The target is a lysozyme inhibitor LprI-like N-terminal domain-containing protein from Geminocystis.

Target sequence, possibly a single domain: MKMKESEAIEILNNRLKEVINKINLSLDLEGQNLLKKSQLTWIDYAQAKCELMADKFRGGTHQGLAYGYCFIEEQVNRIKELIAIENDHNNL

Starting antibody Fv, with the heavy (H:) and light (L:) chains each numbered sequentially: VH: QVQLVQSGAEVKKPGSSVKVSCKASGGTFGNKYLGWVRQAPGQGLEWMGVILPVVGLADYPQRFQGRVTITADESTATAYMELRSLRSDDTAVYYCARIEFSTSSGFYLPYWGQGTLVTVSS VL: DIQMTQSPSSLSASVGDRVTITCRASDMVDRYLNWYQHKPGEAPKLLIYSASKLHTGVPSRFSGSGSGTDFTLTINNLQPEDFATYYCQQINDFPFSFGGGTKVEIK

Folding the sequences together gives this model.
Amino acid sequence: MKMKESEAIEILNNRLKEVINKINLSLDLEGQNLLKKSQLTWIDYAQAKCELMADKFRGGTHQGLAYGYCFIEEQVNRIKELIAIENDHNNL
Amino acid sequence: QVQLVQSGAEVKKPGSSVKVSCKASGGTFGNKYLGWVRQAPGQGLEWMGVILPVVGLADYPQRFQGRVTITADESTATAYMELRSLRSDDTAVYYCARIEFSTSSGFYLPYWGQGTLVTVSS
Amino acid sequence: DIQMTQSPSSLSASVGDRVTITCRASDMVDRYLNWYQHKPGEAPKLLIYSASKLHTGVPSRFSGSGSGTDFTLTINNLQPEDFATYYCQQINDFPFSFGGGTKVEIK
């Protein structure tokens, strides 16, 4: 289970990169900088949130599982948010 | 409310394969783990494996490695469990179950499908 | 893999009795243990999670205790609907193994 979560996170990271690249094609330089800032702050937020959610299991086998479960959910939600931004911007 | 509805009973010959479906409704599908459990007549519950549908990643106990494949289709909110090279001792009721997570309690299985009887007879 | 040993494998009891079922893990599972009720023709029903937490809608006559390797399910004031098979399941480590079950039968 733990090893599968790491693999899932990597797959979702690649999907995030793909969506971000696609949005960047429709943005000017200022928009691209705003998207970059948004993504960096989202990453920091997601990591901090999931560390907090996993802290109940500190030192146990479930600390890593809880973190991974939380982060996968954050990635899925973020991909949905970015796709909505892409669709609205491109009128899709 | 979460519901899991499984495909109907099947009768199979030894050496063949079976594919049981589990359609989810109510709640999210893709980022929730879905497990498969079986019970042979007169036996206890047996864990068969799990899938995370959003990325299509599954994991199996060693004894089922190579014989079982668990898959999912997000567009239909349906998971599948295929068991190959069937033997008579694979006769069982097969359940799907949704795995929930609590930050205070960990993982647990509150939602189950109704079960699918698979009979393997020569 | 973590093995779960349940005892007894079966027991006979009367309505109103207090029954006790035990579950022992072959390795530490902390509090990551669930209890299920299973009746013929029905899906398993979650009773207890995290060793002692009562699932929504489960009567308070059910209780769970233990941590580490030794766990207990207790049914107070046994009712007619409680005659069933009960399973523990560890969720500390994959595979999420079940105990062998305890059949509670009418005396």

All structures and binding effects described here are inferred by computation, and none has been measured.

Round 1 pairs H:Leu57Phe in CDR-H2 with H:Phe107Gln in CDR-H3. The leucine rests on target residues Glu7, Ala8 and Ile11, and the phenylalanine on His62, Leu65 and Tyr69 (target residues carry no prefix). The variant ranks lower than the starting design, which remains the current lead. H:Phe57 reaches Lys4 but leaves Ala8, while H:Gln107 hydrogen-bonds to Tyr69 but leaves His62. Neighbouring binder contacts with Tyr69, Ile72 and His62 also disappear, so either substitution may be disturbing the fit.

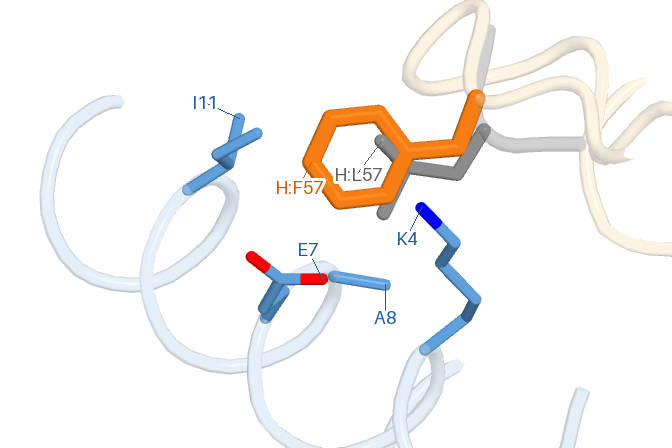
H:Leu57Phe beside Lys4, Glu7, Ala8 and Ile11, with the old side chain in gray, the new one in orange and target residues in blue. Here and below, any dashes link polar atoms that lie close in one sampled model; the text counts only contacts that most of the models share.

Round 2 brings H:Asn31Thr in CDR-H1 and L:Val29Ile. The asparagine only grazes Tyr69, Glu73 and Val76, and the valine has no lasting contact with the target. Predicted affinity rises, and both substitutions enter the current lead. H:Thr31 settles against Glu73 and Val76, perhaps helped by its methyl group, and H:Phe107 picks up Met1. L:Ile29 still makes no consistent contact, though an indirect contribution cannot be excluded.

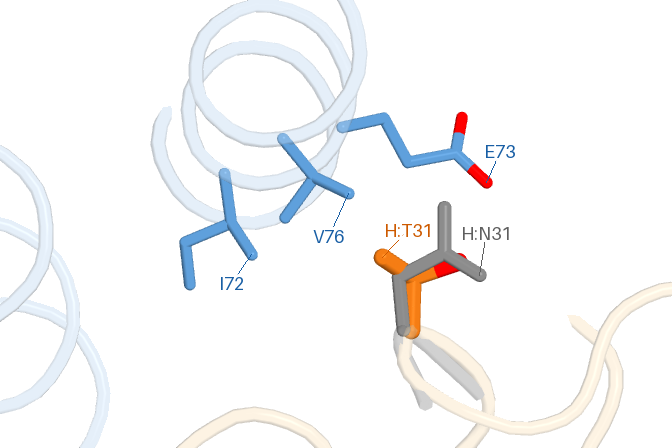
H:Asn31Thr with Ile72, Glu73 and Val76.

In round 3, the substitutions are H:Phe101Ser in CDR-H3 and L:Asn92Ala in CDR-L3. The phenylalanine lies against Phe57, Ala66 and Tyr69, while the asparagine hydrogen-bonds to Thr61 and, through its backbone, to His62. The pair is predicted to be very harmful. No reliable binding arrangement emerges, possibly because aromatic packing and a polar side chain are removed together.

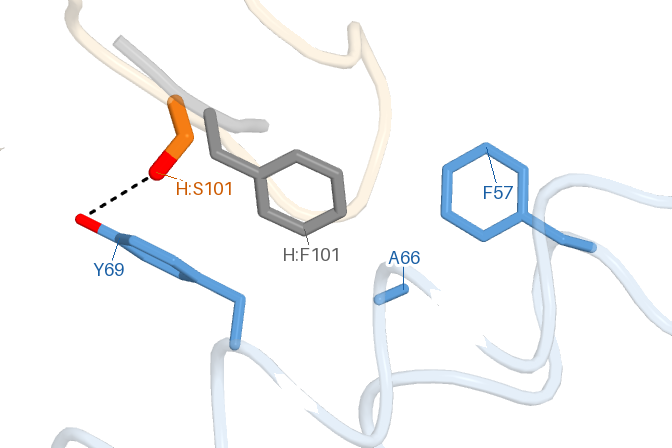
H:Phe101Ser with Phe57, Ala66 and Tyr69.

Round 4 stays within CDR-L3, with L:Asn92Leu and L:Phe94Ile. The old residues provide the bonds to Thr61 and His62 and a contact with Met1, respectively. This design ranks below the current lead. L:Ile94 still touches Met1 and L:Leu92 keeps the backbone bond to His62, but a leucine side chain cannot hydrogen-bond to Thr61. That loss may contribute, as may the loss of the bond between H:Tyr33 and Glu5.

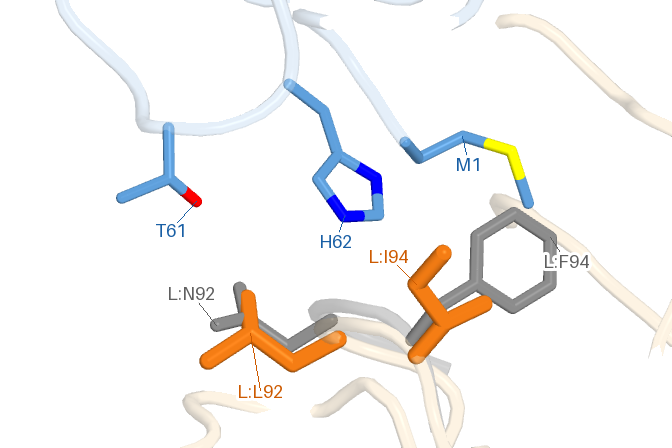
L:Asn92Leu and L:Phe94Ile with Met1, Thr61 and His62.

Round 5 combines H:Leu52Phe, at a CDR-H2 position touching Ile72, with H:Phe101Leu, which replaces the ring against Phe57, Ala66 and Tyr69. Predicted affinity falls sharply. H:Phe52 adds Ala8 and Tyr69 to its contacts, but H:Leu101 retains only Tyr69. Leucine is hydrophobic yet probably cannot cover the same surface as the ring, although the extra bulk at H:52 could also be responsible.

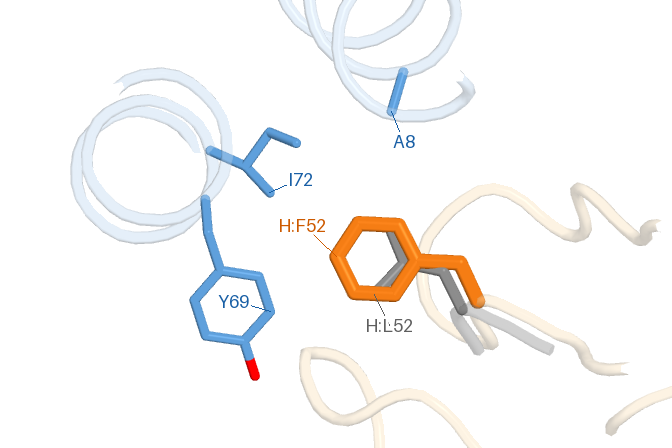
H:Leu52Phe with Ala8, Tyr69 and Ile72.

Round 6 tries H:Thr31Asn and H:Val54Trp. The threonine sits on Glu73 and Val76, and the valine, in CDR-H2, touches Val76 while its backbone bonds to Arg15. The variant ranks far lower. It cannot be placed on the target with confidence. Since the starting design accommodates H:Asn31, crowding by tryptophan is the likelier cause, though it is not tested alone.

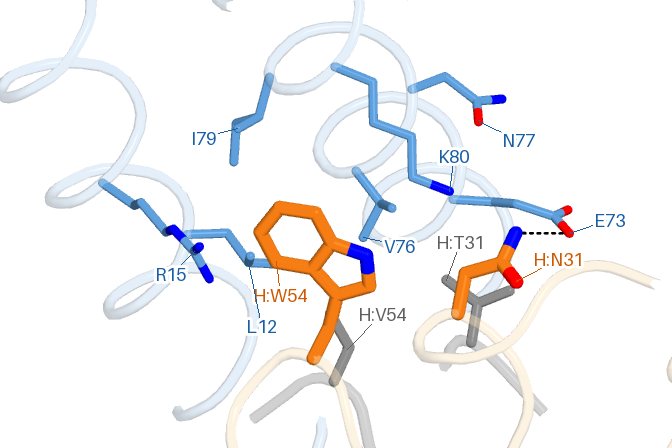
H:Val54Trp and H:Thr31Asn with Leu12, Arg15, Glu73, Val76, Asn77, Ile79 and Lys80.

Round 7 introduces H:Val54Pro and H:Ser104Arg. The valine engages Arg15 and Val76, whereas the serine, in CDR-H3, just brushes Phe57. Together the substitutions are predicted to be harmful. Proline preserves the valine's interactions, and arginine finds no stable partner. Contacts with Met1 and Lys4 fade elsewhere, which hints at a shifted fit, but the local contacts offer no clear explanation.

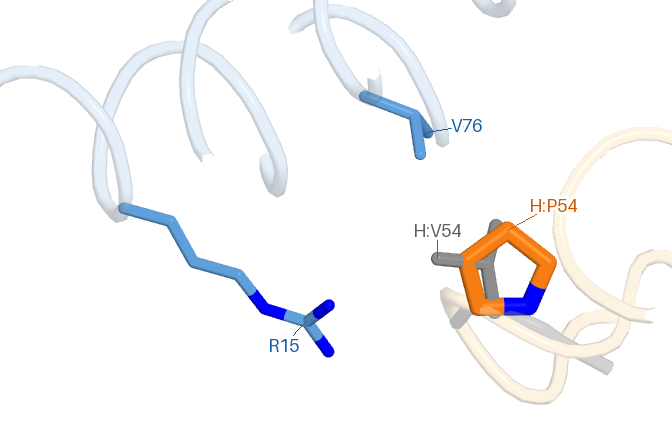
H:Val54Pro with Arg15 and Val76.

Round 8 makes a single substitution, H:Phe101Asp, at the position facing Phe57, Ala66 and Tyr69. Predicted affinity falls. The aspartate hardly reaches Tyr69 and leaves the other two behind. With no second substitution involved, this is direct support for phenylalanine here: a short, charged side chain probably suits this largely nonpolar patch poorly.

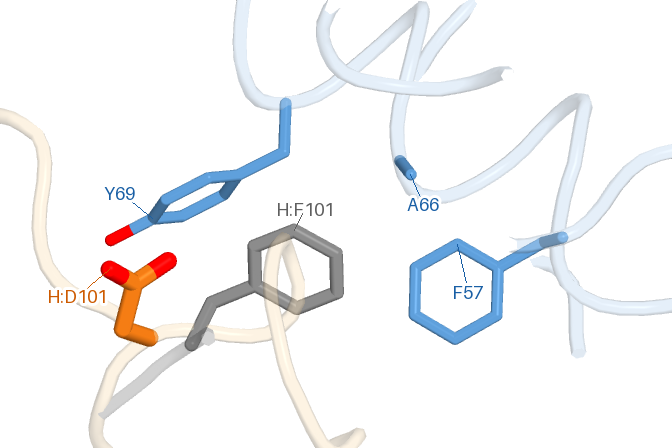
H:Phe101Asp with Phe57, Ala66 and Tyr69.

Round 9 alters CDR-H3 with H:Phe101Ile and H:Phe107Gly. In the current lead, the first ring covers Phe57, Ala66 and Tyr69, and the second meets Met1 and Tyr69. The resulting design ranks lower. H:Ile101 touches Met1 and Tyr69 but misses Phe57 and Ala66, and glycine, lacking a side chain, only skims Met1. Reduced aromatic packing is a plausible cause, though the share of each position is unknown.

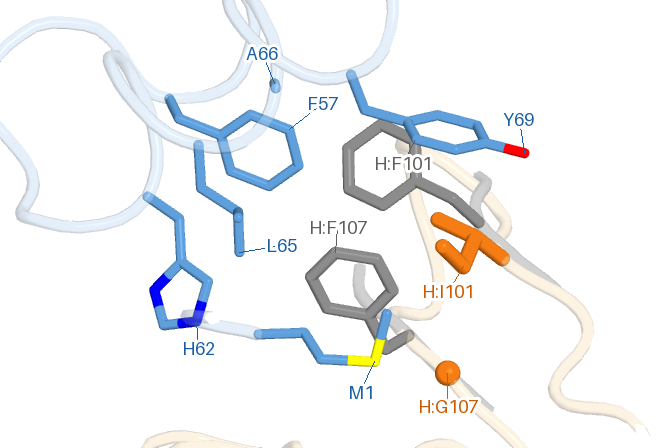
H:Phe101Ile and H:Phe107Gly with Met1, Phe57, His62, Leu65, Ala66 and Tyr69.

Round 10 tests H:Val55Asp in CDR-H2, where valine nestles among Ala8, Ile11 and Leu12 on a target helix. This substitution is predicted to be strongly harmful. The aspartate loses Ile11 and Leu12 and lies near the similarly charged Glu7, while the backbone bond from H:Val54 to Arg15 breaks. Lost hydrophobic packing and charge repulsion probably compound each other.

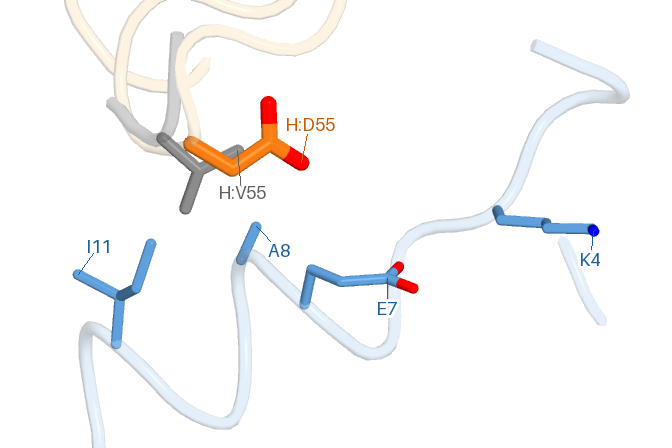
H:Val55Asp with Lys4, Glu7, Ala8 and Ile11, the old binder being superimposed on the new pose.

In round 11, H:Leu57Phe returns alongside H:Phe101Arg. The leucine contacts Glu7, Ala8 and Ile11, and the phenylalanine contacts Phe57, Ala66 and Tyr69. The design ranks far below the current lead. No dependable complex is predicted. A positive charge may be as unwelcome at H:101 as a negative one, but H:Phe57 has also appeared in a lower-ranked design, so the blame cannot be assigned.

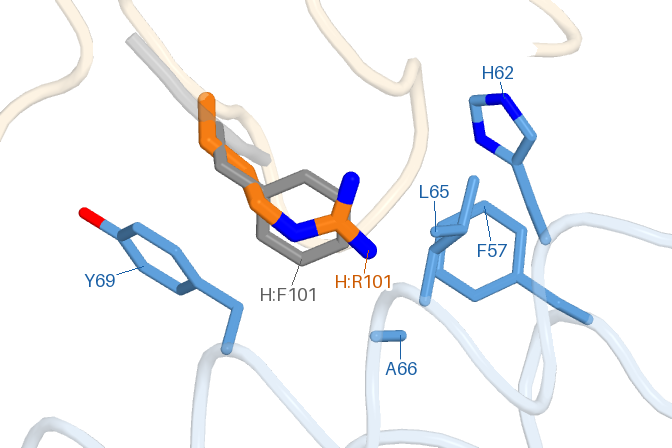
H:Phe101Arg with Phe57, His62, Leu65, Ala66 and Tyr69.

Round 12 joins H:Lys32Pro in CDR-H1 with H:Glu100Asp in CDR-H3. The lysine hydrogen-bonds to Tyr69, and the glutamate has no persistent target partner. The pair is predicted to be helpful, and both are carried into the current lead. H:Pro32 lies against Tyr69, Ile72 and Glu73, while H:Asp100 grazes Tyr69. H:Tyr33 gives up Met1 and Glu5 to pack against Met3 and bond to its backbone, and the framework residue H:Trp47 meets Met1. Proline may steady its loop, and the target's N-terminus may sit better, but neither substitution is isolated.

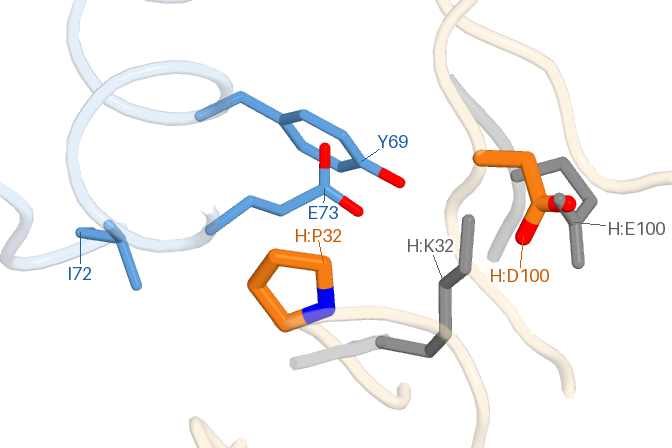
H:Lys32Pro and H:Glu100Asp with Tyr69, Ile72 and Glu73.

Round 13 examines L:Phe94Glu, at a position whose ring now spans Met1, Lys2 and Met3. The substitution is predicted to be harmless, with about the same ranking, and the current lead keeps phenylalanine. Glutamate holds on to Met1 alone. Heavy-chain contacts with Met1 and Lys2 vanish while others form with Met3 and Tyr69, suggesting that the target's N-terminal loop can adjust to different partners.

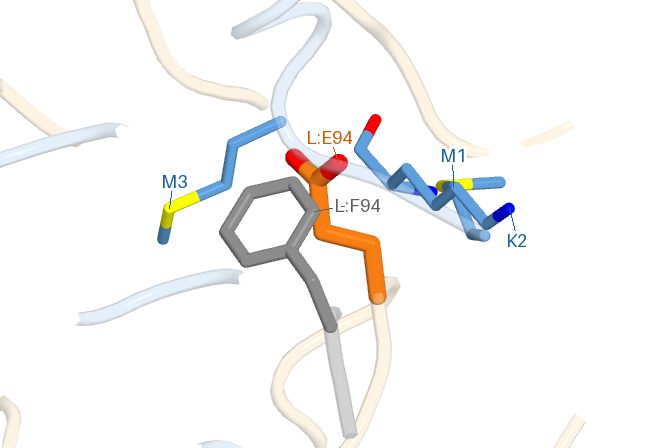
L:Phe94Glu with Met1, Lys2 and Met3, the old binder being superimposed on the new pose.

Round 14 applies H:Thr103Ser in CDR-H3. The threonine touches Met53, and its backbone bonds to Lys56. The variant ranks higher and becomes the current lead. Serine keeps both interactions, while H:Thr31 gains a backbone bond to Tyr69 and H:Phe107 reaches Met3. Removing a methyl group may let the loop settle more comfortably, although the unchanged local contacts do not explain the gain.

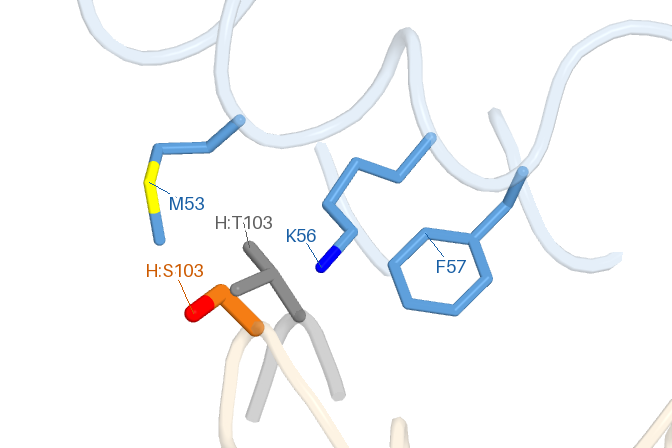
H:Thr103Ser with Met53, Lys56 and Phe57.

Round 15 couples H:Tyr33Ser in CDR-H1 with L:Phe96Thr in CDR-L3. The tyrosine bridges Met3 and Tyr69 and bonds to the Met3 backbone, while the phenylalanine rests on Leu65. Predicted affinity falls steeply. No convincing bound structure is found, probably because small polar side chains cannot fill the space the rings leave, though either loss could dominate.

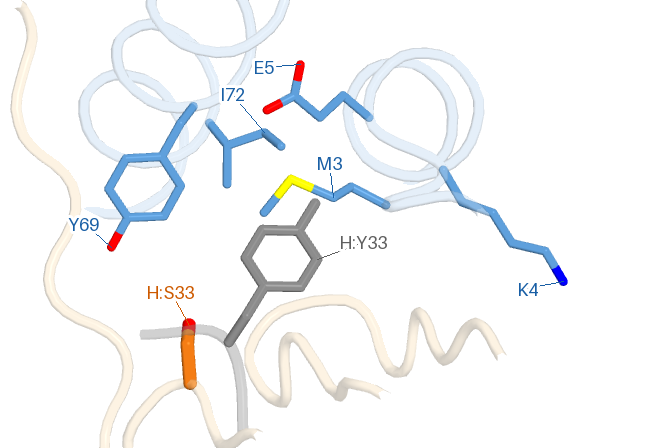
H:Tyr33Ser with Met3, Lys4, Glu5, Tyr69 and Ile72, the variant being superimposed on the earlier design's pose.

The best design overall comes from round 14 and carries H:Asn31Thr, H:Lys32Pro, H:Glu100Asp, H:Thr103Ser and L:Val29Ile. It ranks far higher than the start, and its interface is predicted with confidence.

Final sequence: VH: QVQLVQSGAEVKKPGSSVKVSCKASGGTFGTPYLGWVRQAPGQGLEWMGVILPVVGLADYPQRFQGRVTITADESTATAYMELRSLRSDDTAVYYCARIDFSSSSGFYLPYWGQGTLVTVSS VL: DIQMTQSPSSLSASVGDRVTITCRASDMIDRYLNWYQHKPGEAPKLLIYSASKLHTGVPSRFSGSGSGTDFTLTINNLQPEDFATYYCQQINDFPFSFGGGTKVEIK

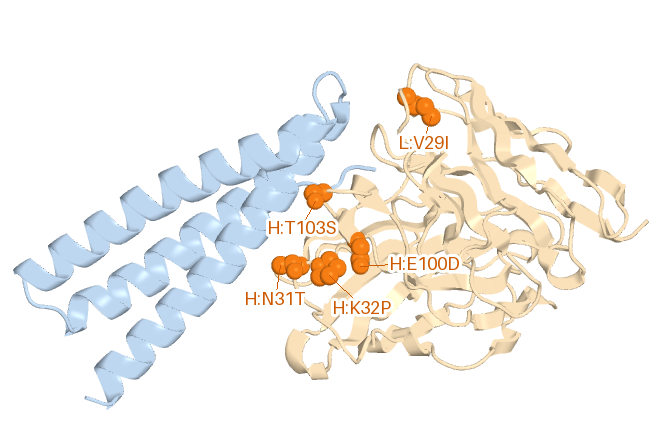
The whole final complex, with the target in pale blue, the binder in pale orange and side chains that differ from the start as orange spheres.

Against this target, the predictions favor aromatic side chains on the helical surface formed by Phe57, Leu65, Ala66 and Tyr69. The case is strongest for H:Phe101, since every design replacing it ranks lower. H:Tyr33, H:Phe107 and L:Phe96 also appear worth keeping, although they are changed only in pairs.

On the helix bearing Ala8, Ile11 and Leu12, the predictions favor aliphatic residues, above all H:Val55 and, less certainly, H:Leu57. Nearby, H:Leu52 covers Ile72, and H:Val54 meets Val76 and bonds to Arg15. Compact residues are preferred around these patches: serine at H:103 beside Met53 and Lys56, threonine at H:31 beside Val76, and proline at H:32 together with aspartate at H:100. L:Asn92 offers hydrogen bonding to Thr61 and His62, while L:94 tolerates either phenylalanine or glutamate at the N-terminal loop.

The predictions argue against charge at H:101, an acid at H:55 near Glu7, and shrinking the central aromatic residues. More tentatively, they also discourage bulky rings at H:52, H:54 and H:57.